Researcher: The target is a DUF882 domain-containing protein from Pseudomonadota, possibly just one domain of it, and the site spans helices, strands and loops.

Target sequence: MSQPAVQLASAAPQADLDPPPDIFDAQLLDMEFWLKPRTISVTRPASGEKARLLYWKDGEMIDAAYQELCHLLRDVNGKETAPIDPKLLETLWGTQAFVARYGIESPVEILSGYRTPNSNKKLIEQGVPAARQSLHILGRAADIRIANLNAEVLGGLVRSFRQGGVGYYYRNTPQGGWIHADTGLKRTWKG

Starting minibinder: MSRRERRIRLLRELLRRAGLDGIVVDENTTEEELARIWADPEEKRRIMDAFHEMPYDEWSEVLRR

Co-folded model of the target and the binder:
């Protein structure tokens, strides 16, 4: 068994927060966690954009904030915006809100969100392992990381939400890589 | 509709989707009774699976004023 509590302790201060679990397990959360007003902080490195947006409250999507999130998650290279699956936004928000309990308040960095079919085709032609049926093409996936949170720990948390697939992309970086999160089949893979 | 009423309606729907229809909740359900539902790890897992599987467009129907 890995040492998730050690990993968490290296990632976050513990003042006024719950003790870290051995692994993040969001199945321990109740309805009240998910029913809070949802303010999410997002950065998009490809465009330099960032925002902090209240996008959901009391069962209602706030349209202006939702449209701004779709803009932030757009295909920057393809210059196209598409609707983002609200379940993906729920995953991103839940991740941020969960780790905030442990003092990690960094924005979610969106490395890739929606991809036009043409942008995805170009990745395949360039030899990047991208699926022709990628959920990025459907606005149902994002590649993400969070400062001060190791990618393996981030992936475990996202997986515990049971909202879709999780791909682990390990790299020699401060966060150890990034995570693909989607709203498709509940699969786990290493990229 | 009050926040509590929305929570009860949502929980009732989640219990139905989770196959836990034998657990009845309404406005008169005490906080102690609610705590017992959440204390059982298997029931909690089934309820939260149903929560996360709920189609997003059905949320407003369950929580509608």
């Amino acid at each position: 068994m890995s040492q998730p509590a050690v990993q968490l302790a290296s990632a976050a201060p513990q003042a006024d927060l719950d003790p870290p679990p051995d692994i993040f397990d969001a199945q321990l959360l109740d309805m009240e966690f998910w029913l809070k007003p949802r303010t999410i902080s997002v950065t998009r490195p490809a465009s330099g954009e960032k925002a902090r947006l209240l996008y959901w409250k009391d069962g209602e999507m706030i349209d202006a904030a939702y449209q701004e999130l779709c803009h932030l998650l757009r295909d920057v290279n393809g210059k196209e915006t598409a609707p983002i699956d609200p379940k993906l936004l729920e995953t991103l928000w839940g991740t941020q809100a969960f780790v905030a309990r442990y003092g990690i308040e960094s924005p979610v960095e969106i490395l890739s969100g929606y991809r036009t079919p043409n942008s995805n085709k170009k990745l395949i032609e360039q030899g990047v392992p991208a699926a022709r049926q990628s959920l990025h093409i459907l606005g149902r996936a994002a590649d993400i990381r969070i400062a001060n949170l190791n990618a393996e720990v981030l992936g475990g948390l996202v997986r515990s939400f049971r909202q879709g697939g999780v791909g682990y992309y390990y790299r020699n970086t401060p966060q150890g890589g990034w995570i693909h999160a989607d709203t498709g089949l509940k699969r786990t893979w290493k990229g | 509709m009050s926040r509590r009423e929305r929570r009860i309606r949502l929980l009732r729907e989640l219990l139905r989707r989770a196959g836990l229809d034998g657990i009845v909740v309404d406005e008169n359900t005490t906080e102690e009774e609610l705590a017992r539902i959440w204390a059982d790890p298997e029931e909690k897992r089934r309820i939260m699976d149903a929560f996360h599987e709920m189609p997003y467009d059905e949320w407003s129907e369950v929580l509608r004023r």

What does the site offer?

Modeller: The target presents nonpolar M31, W34, L35 and W56 among charged residues such as E32, R38, E90, R162 and K186. All structures here, and the binding outcomes drawn from them, are computed rather than measured.

Researcher: What does L14M+E53Q+Y56E do to the starting binder?

Modeller: Predicted binding is reduced. Originally, binder L14 touches target M31, E53 pairs with target K186, and Y56 in helix 4 rests against target W56, M61, P86 and K87. The variant has no reliable placement. Losing the charge or the ring could matter, but neither is isolated.

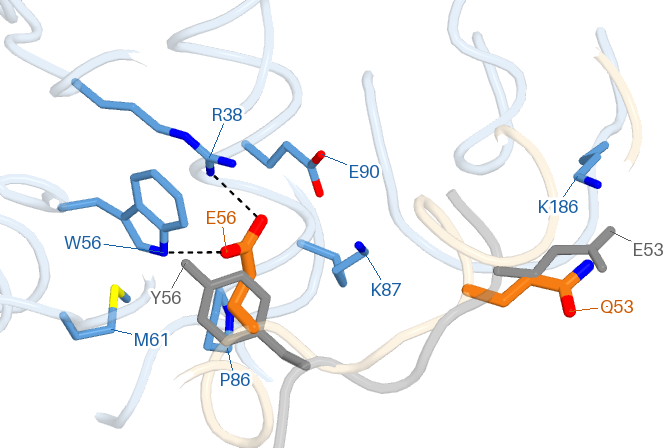
Y56E and E53Q with target W56, M61, P86, K87 and K186, showing old side chains in gray, new ones in orange and target residues in blue. The close-ups each come from a single predicted structure, whose polar contacts are dashed; some don't hold up in repeat predictions, and the text doesn't count them.

Researcher: And R7K+L11E+R45L?

Modeller: Predicted binding is essentially unchanged, so the start remains the running best. There, binder R7 forms a salt bridge with target E32, L11 meets target M31, and R45 lies near target R162. Relieving that last repulsion might offset putting a charge beside methionine, but the variant's position is uncertain.

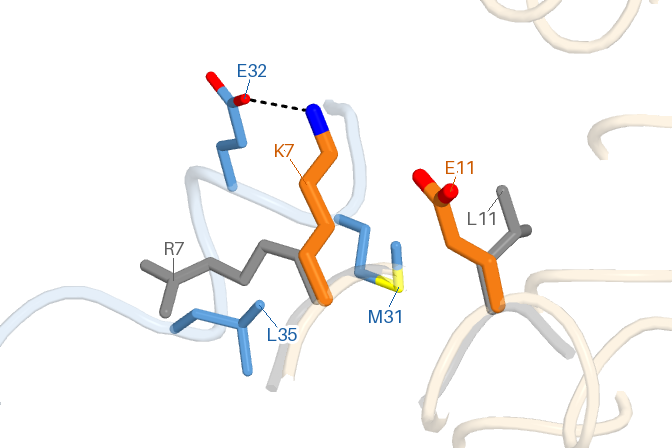
R7K and L11E with target M31, E32 and L35.

Researcher: What about Y56L alone?

Modeller: It is predicted to destabilize the complex. The new contacts are unresolved, but leucine may cover less of the patch around target M61 and P86 than tyrosine's flat ring.

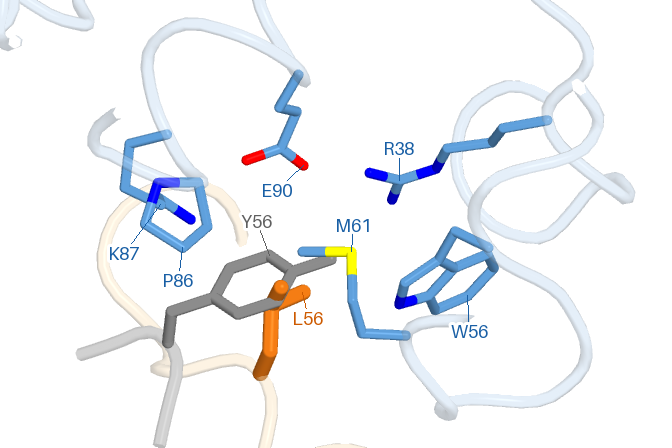
Y56L with target W56, M61, P86 and K87.

Researcher: And Y56W?

Modeller: Predicted binding is reduced, again without a dependable pose. Tryptophan is larger and lacks tyrosine's hydroxyl, so an aromatic ring alone appears insufficient in this background.

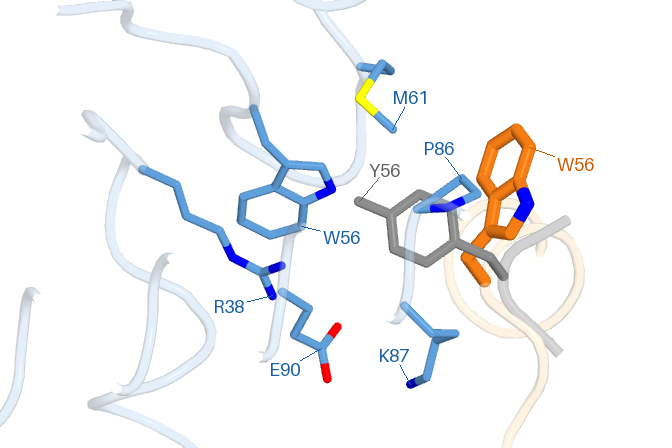
Y56W with target W56, M61, P86 and K87.

Researcher: How does F51Y fare, in helix 3?

Modeller: Predicted binding is greatly improved, making this the running best. The ring still lies against target W34, while the added hydroxyl allows hydrogen bonds to target R38 and E90, probably explaining the gain. Y51 also makes a backbone hydrogen bond with target K87. Elsewhere, binder H52 gains hydrogen bonds to target W34 and Q163, and binder W59 reaches target W56.

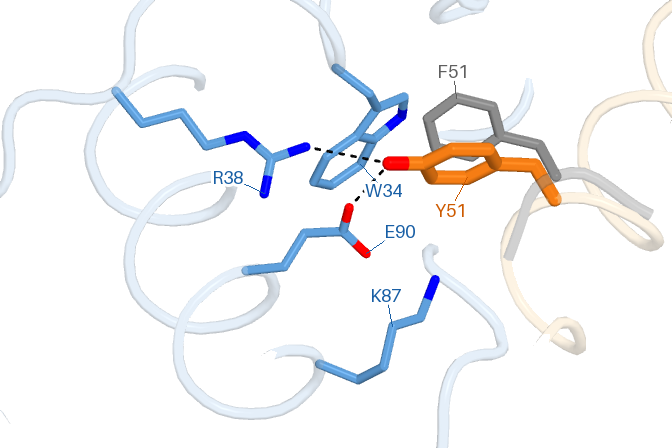
F51Y with target W34, R38, K87 and E90.

Researcher: With Y51 carried forward, what about R3Y+Y56L+W59F?

Modeller: Predicted binding is sharply reduced. In the running best, binder R3 has no lasting contact, Y56 covers target M61, P86 and K87, and W59 meets target W56. Shrinking both helix 4 residues may loosen that patch, though the variant cannot be placed reliably.

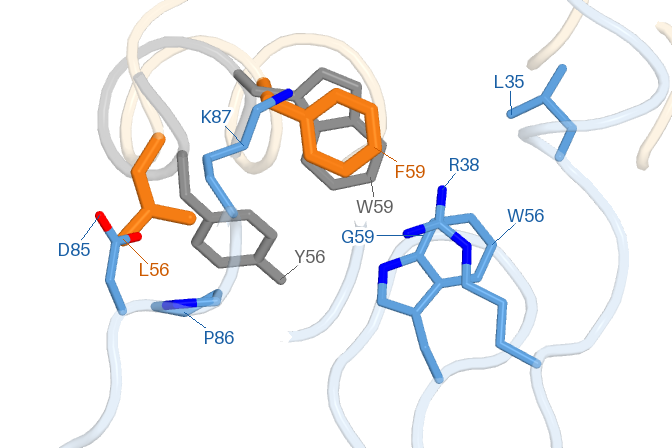
Y56L and W59F with target W56, P86 and K87.

Researcher: And R7Y+L11Y+D49E?

Modeller: This is predicted to destabilize the complex strongly, and its geometry is unclear. The tyrosines remove the charge facing target E32 and may crowd target M31. Glutamate lengthens the acid that pairs with target R162. Any of these could contribute.

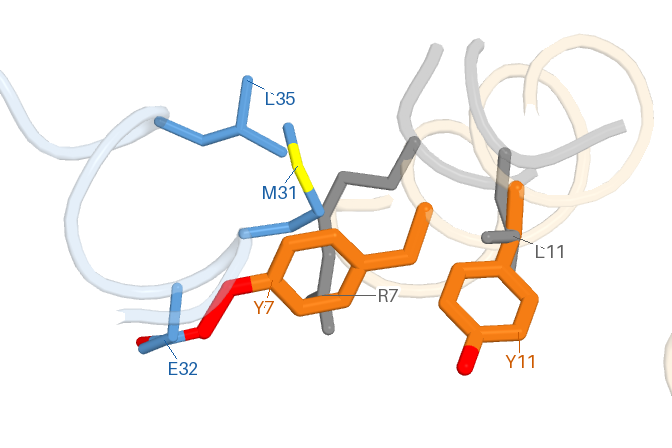
R7Y and L11Y with target M31, E32 and L35.

Researcher: What happens with R7K+Y56W+W59F?

Modeller: Predicted binding is improved, and all three replacements enter the running best. Binder K7 keeps the salt bridge to target E32 and still touches M31, though no longer L35. Binder W56 retains tyrosine's partners and adds target W56, which binder F59 and now L63 also touch. Binder R6 gains contact with target D58, while the hydrogen bonds from Y51 to target K87 and H52 to target W34 disappear. Y56W alone is unfavorable in the starting design, so its effect may depend on its neighbors; no single replacement can take the credit.

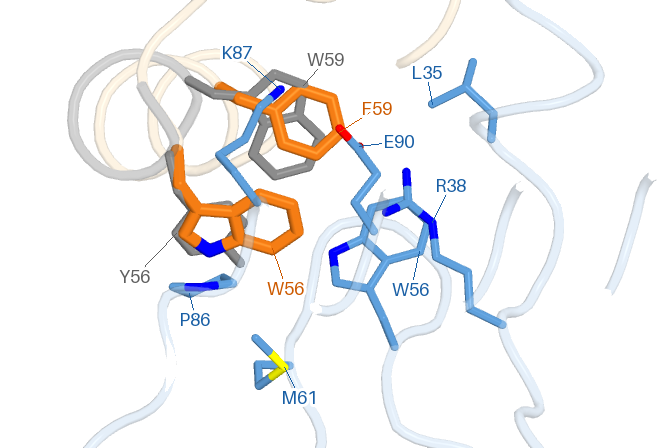
Y56W and W59F with target W56, M61, P86 and K87.

Researcher: What about W38F, in helix 2?

Modeller: Predicted binding is greatly reduced. Tryptophan spans target D30 and M31, whereas phenylalanine reaches only M31. The lost coverage seems to outweigh a new hydrogen bond from binder R6 to the backbone of target D58.

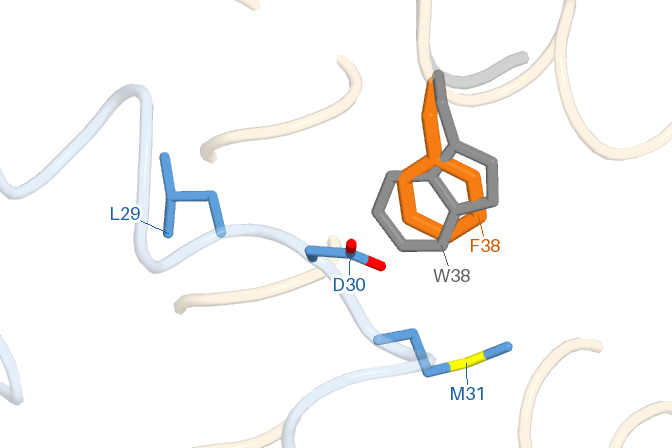
W38F with target L29, D30 and M31.

Researcher: And N28R+E31D+W38F?

Modeller: Again, predicted binding is much reduced, this time with no trustworthy pose. Binder N28 and E31 have no steady target partners beforehand, and the smaller ring at 38 could suffice to explain the loss.

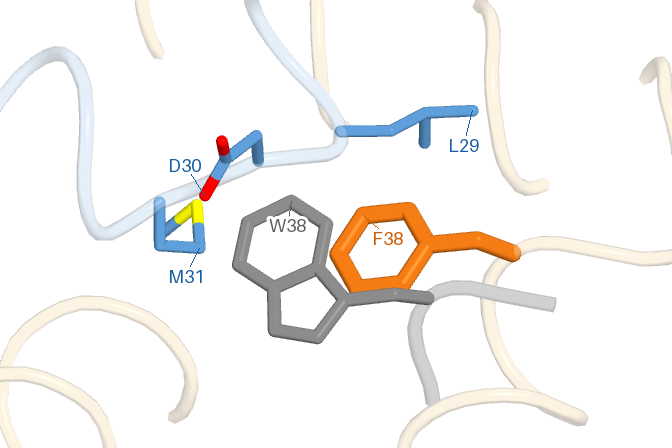
W38F in this combination, with target L29, D30 and M31.

Researcher: How about L10I+Y51H+M54V?

Modeller: The set is predicted to destabilize the complex substantially. Beforehand, binder L10 touches target M31 and L35, and M54 makes a backbone hydrogen bond to target K87. The new contacts are unknown, but histidine may be too short to link target R38 and E90 as Y51 does, and the beta-branched replacements may fit poorly.

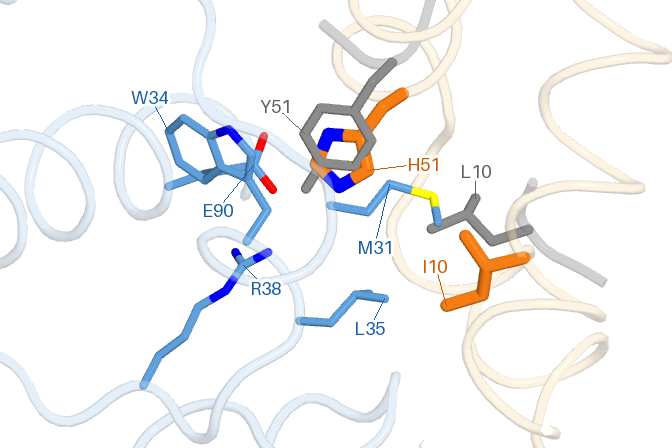
Y51H and L10I with target M31, W34, L35, R38 and E90.

Researcher: And L10R+L11V+L14F, all in helix 1?

Modeller: Predicted binding is heavily reduced. These leucines gather around target M31. Adding a charge and reshaping its neighbors plausibly disrupts that nonpolar cradle, although no clear arrangement emerges.

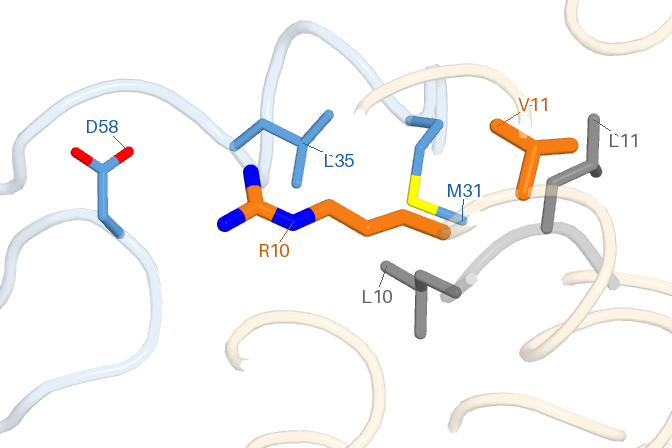
L10R and L11V with target M31, L35 and D58.

Researcher: What does L11S+L14W+M48F do?

Modeller: It is predicted to destabilize the complex greatly. All three original residues touch target M31, and M48 also meets target D30. Serine offers little nonpolar surface and the rings may crowd the site, but the variant's placement is doubtful.

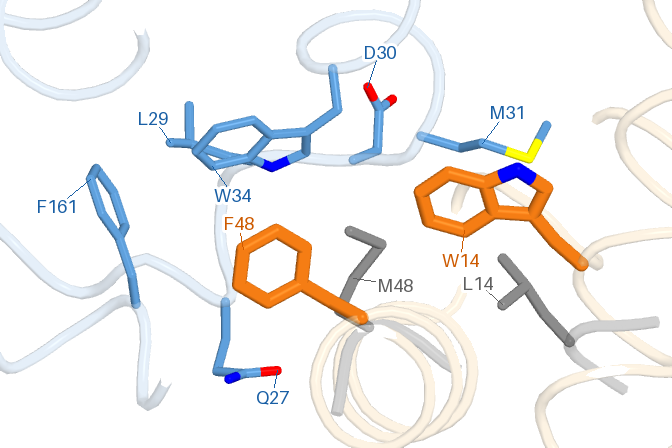
M48F and L14W laid onto the earlier design's pose, with target D30, M31, W34 and F161.

Researcher: And D49E+Y51F+F59W?

Modeller: Predicted binding is sharply reduced, with no settled pose. Phenylalanine lacks the hydroxyl for target R38 and E90, a likely cause given the F51Y result. The longer acid facing target R162 and the larger ring facing target W56 may also contribute.

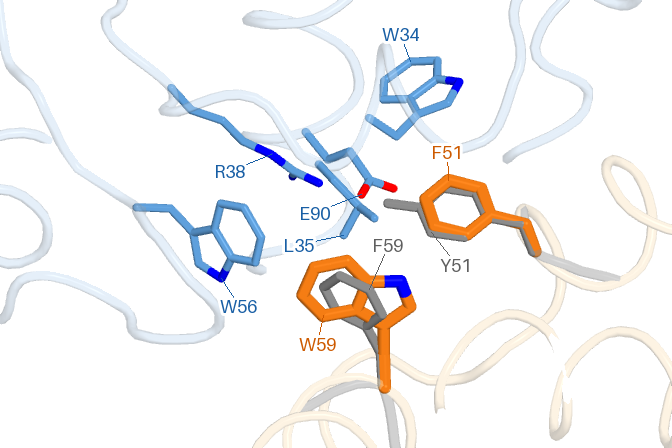
Y51F and F59W laid onto the earlier design's pose, with target W34, R38, W56 and E90.

Researcher: What about K44R+D49R+W56V?

Modeller: Predicted binding is greatly reduced. Binder K44 normally hydrogen-bonds to the backbone of target Q27. The new geometry is uncertain, but D49R could turn attraction to target R162 into repulsion, and valine probably leaves much of the patch around target M61 uncovered.

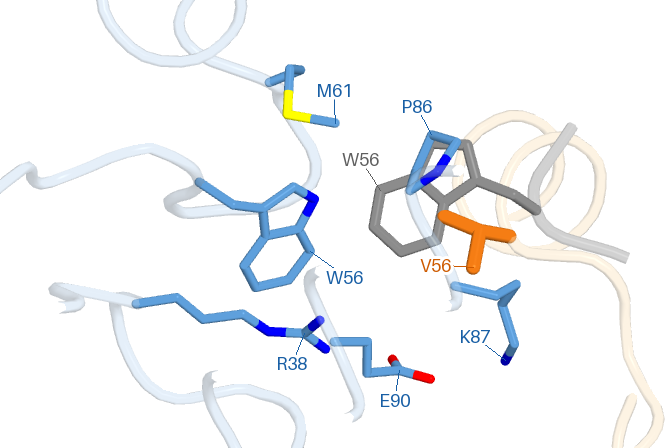
W56V laid onto the earlier design's pose, with target W56, M61, P86 and K87.

Researcher: And N28R+M54L+E61A?

Modeller: This variant is predicted to stabilize the complex and becomes the running best. Binder loop residue 54 keeps its backbone hydrogen bond to target K87, while positions 28 and 61 have no persistent target contact before or after. The contacts do not explain the gain.

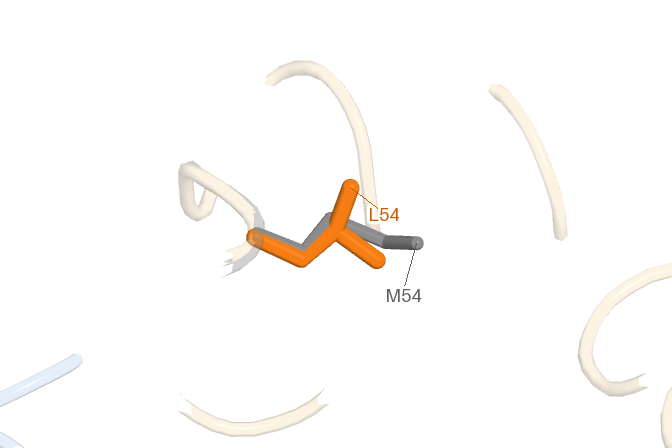
M54L, with no target residue close enough to be drawn.

Researcher: Which design is best overall?

Modeller: That one, carrying R7K+N28R+F51Y+M54L+Y56W+W59F+E61A. Its predicted binding is greatly improved over the start, and its interface is modelled with confidence.

Final sequence: MSRRERKIRLLRELLRRAGLDGIVVDERTTEEELARIWADPEEKRRIMDAYHELPWDEFSAVLRR

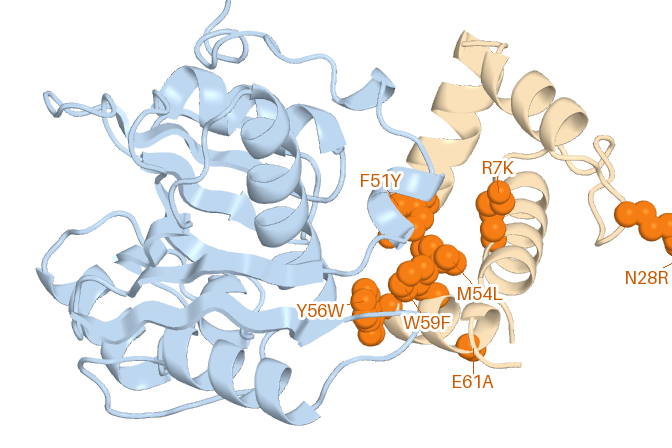
The final complex, with the target pale blue, the binder pale orange and side chains that differ from the start as orange spheres.

Researcher: What does this target want from a binder?

Modeller: The predictions most clearly favor tyrosine at binder position 51, with its ring against target W34 and its hydroxyl serving R38 and E90. Around target M31, they favor binder W38 together with nonpolar L10, L11, L14 and M48. Binder W56, F59 and L63 suit the patch around target W56, although that support comes only in combination.

The favored design also keeps complementary charges: binder K7 opposite target E32, D49 opposite target R162, and E53 opposite target K186. The predictions argue against shrinking binder residues 38 or 56 and against removing the hydroxyl at 51. More tentatively, because these replacements come in groups, they discourage reshaping the leucine cluster and lengthening or reversing the charge of the acid at 49.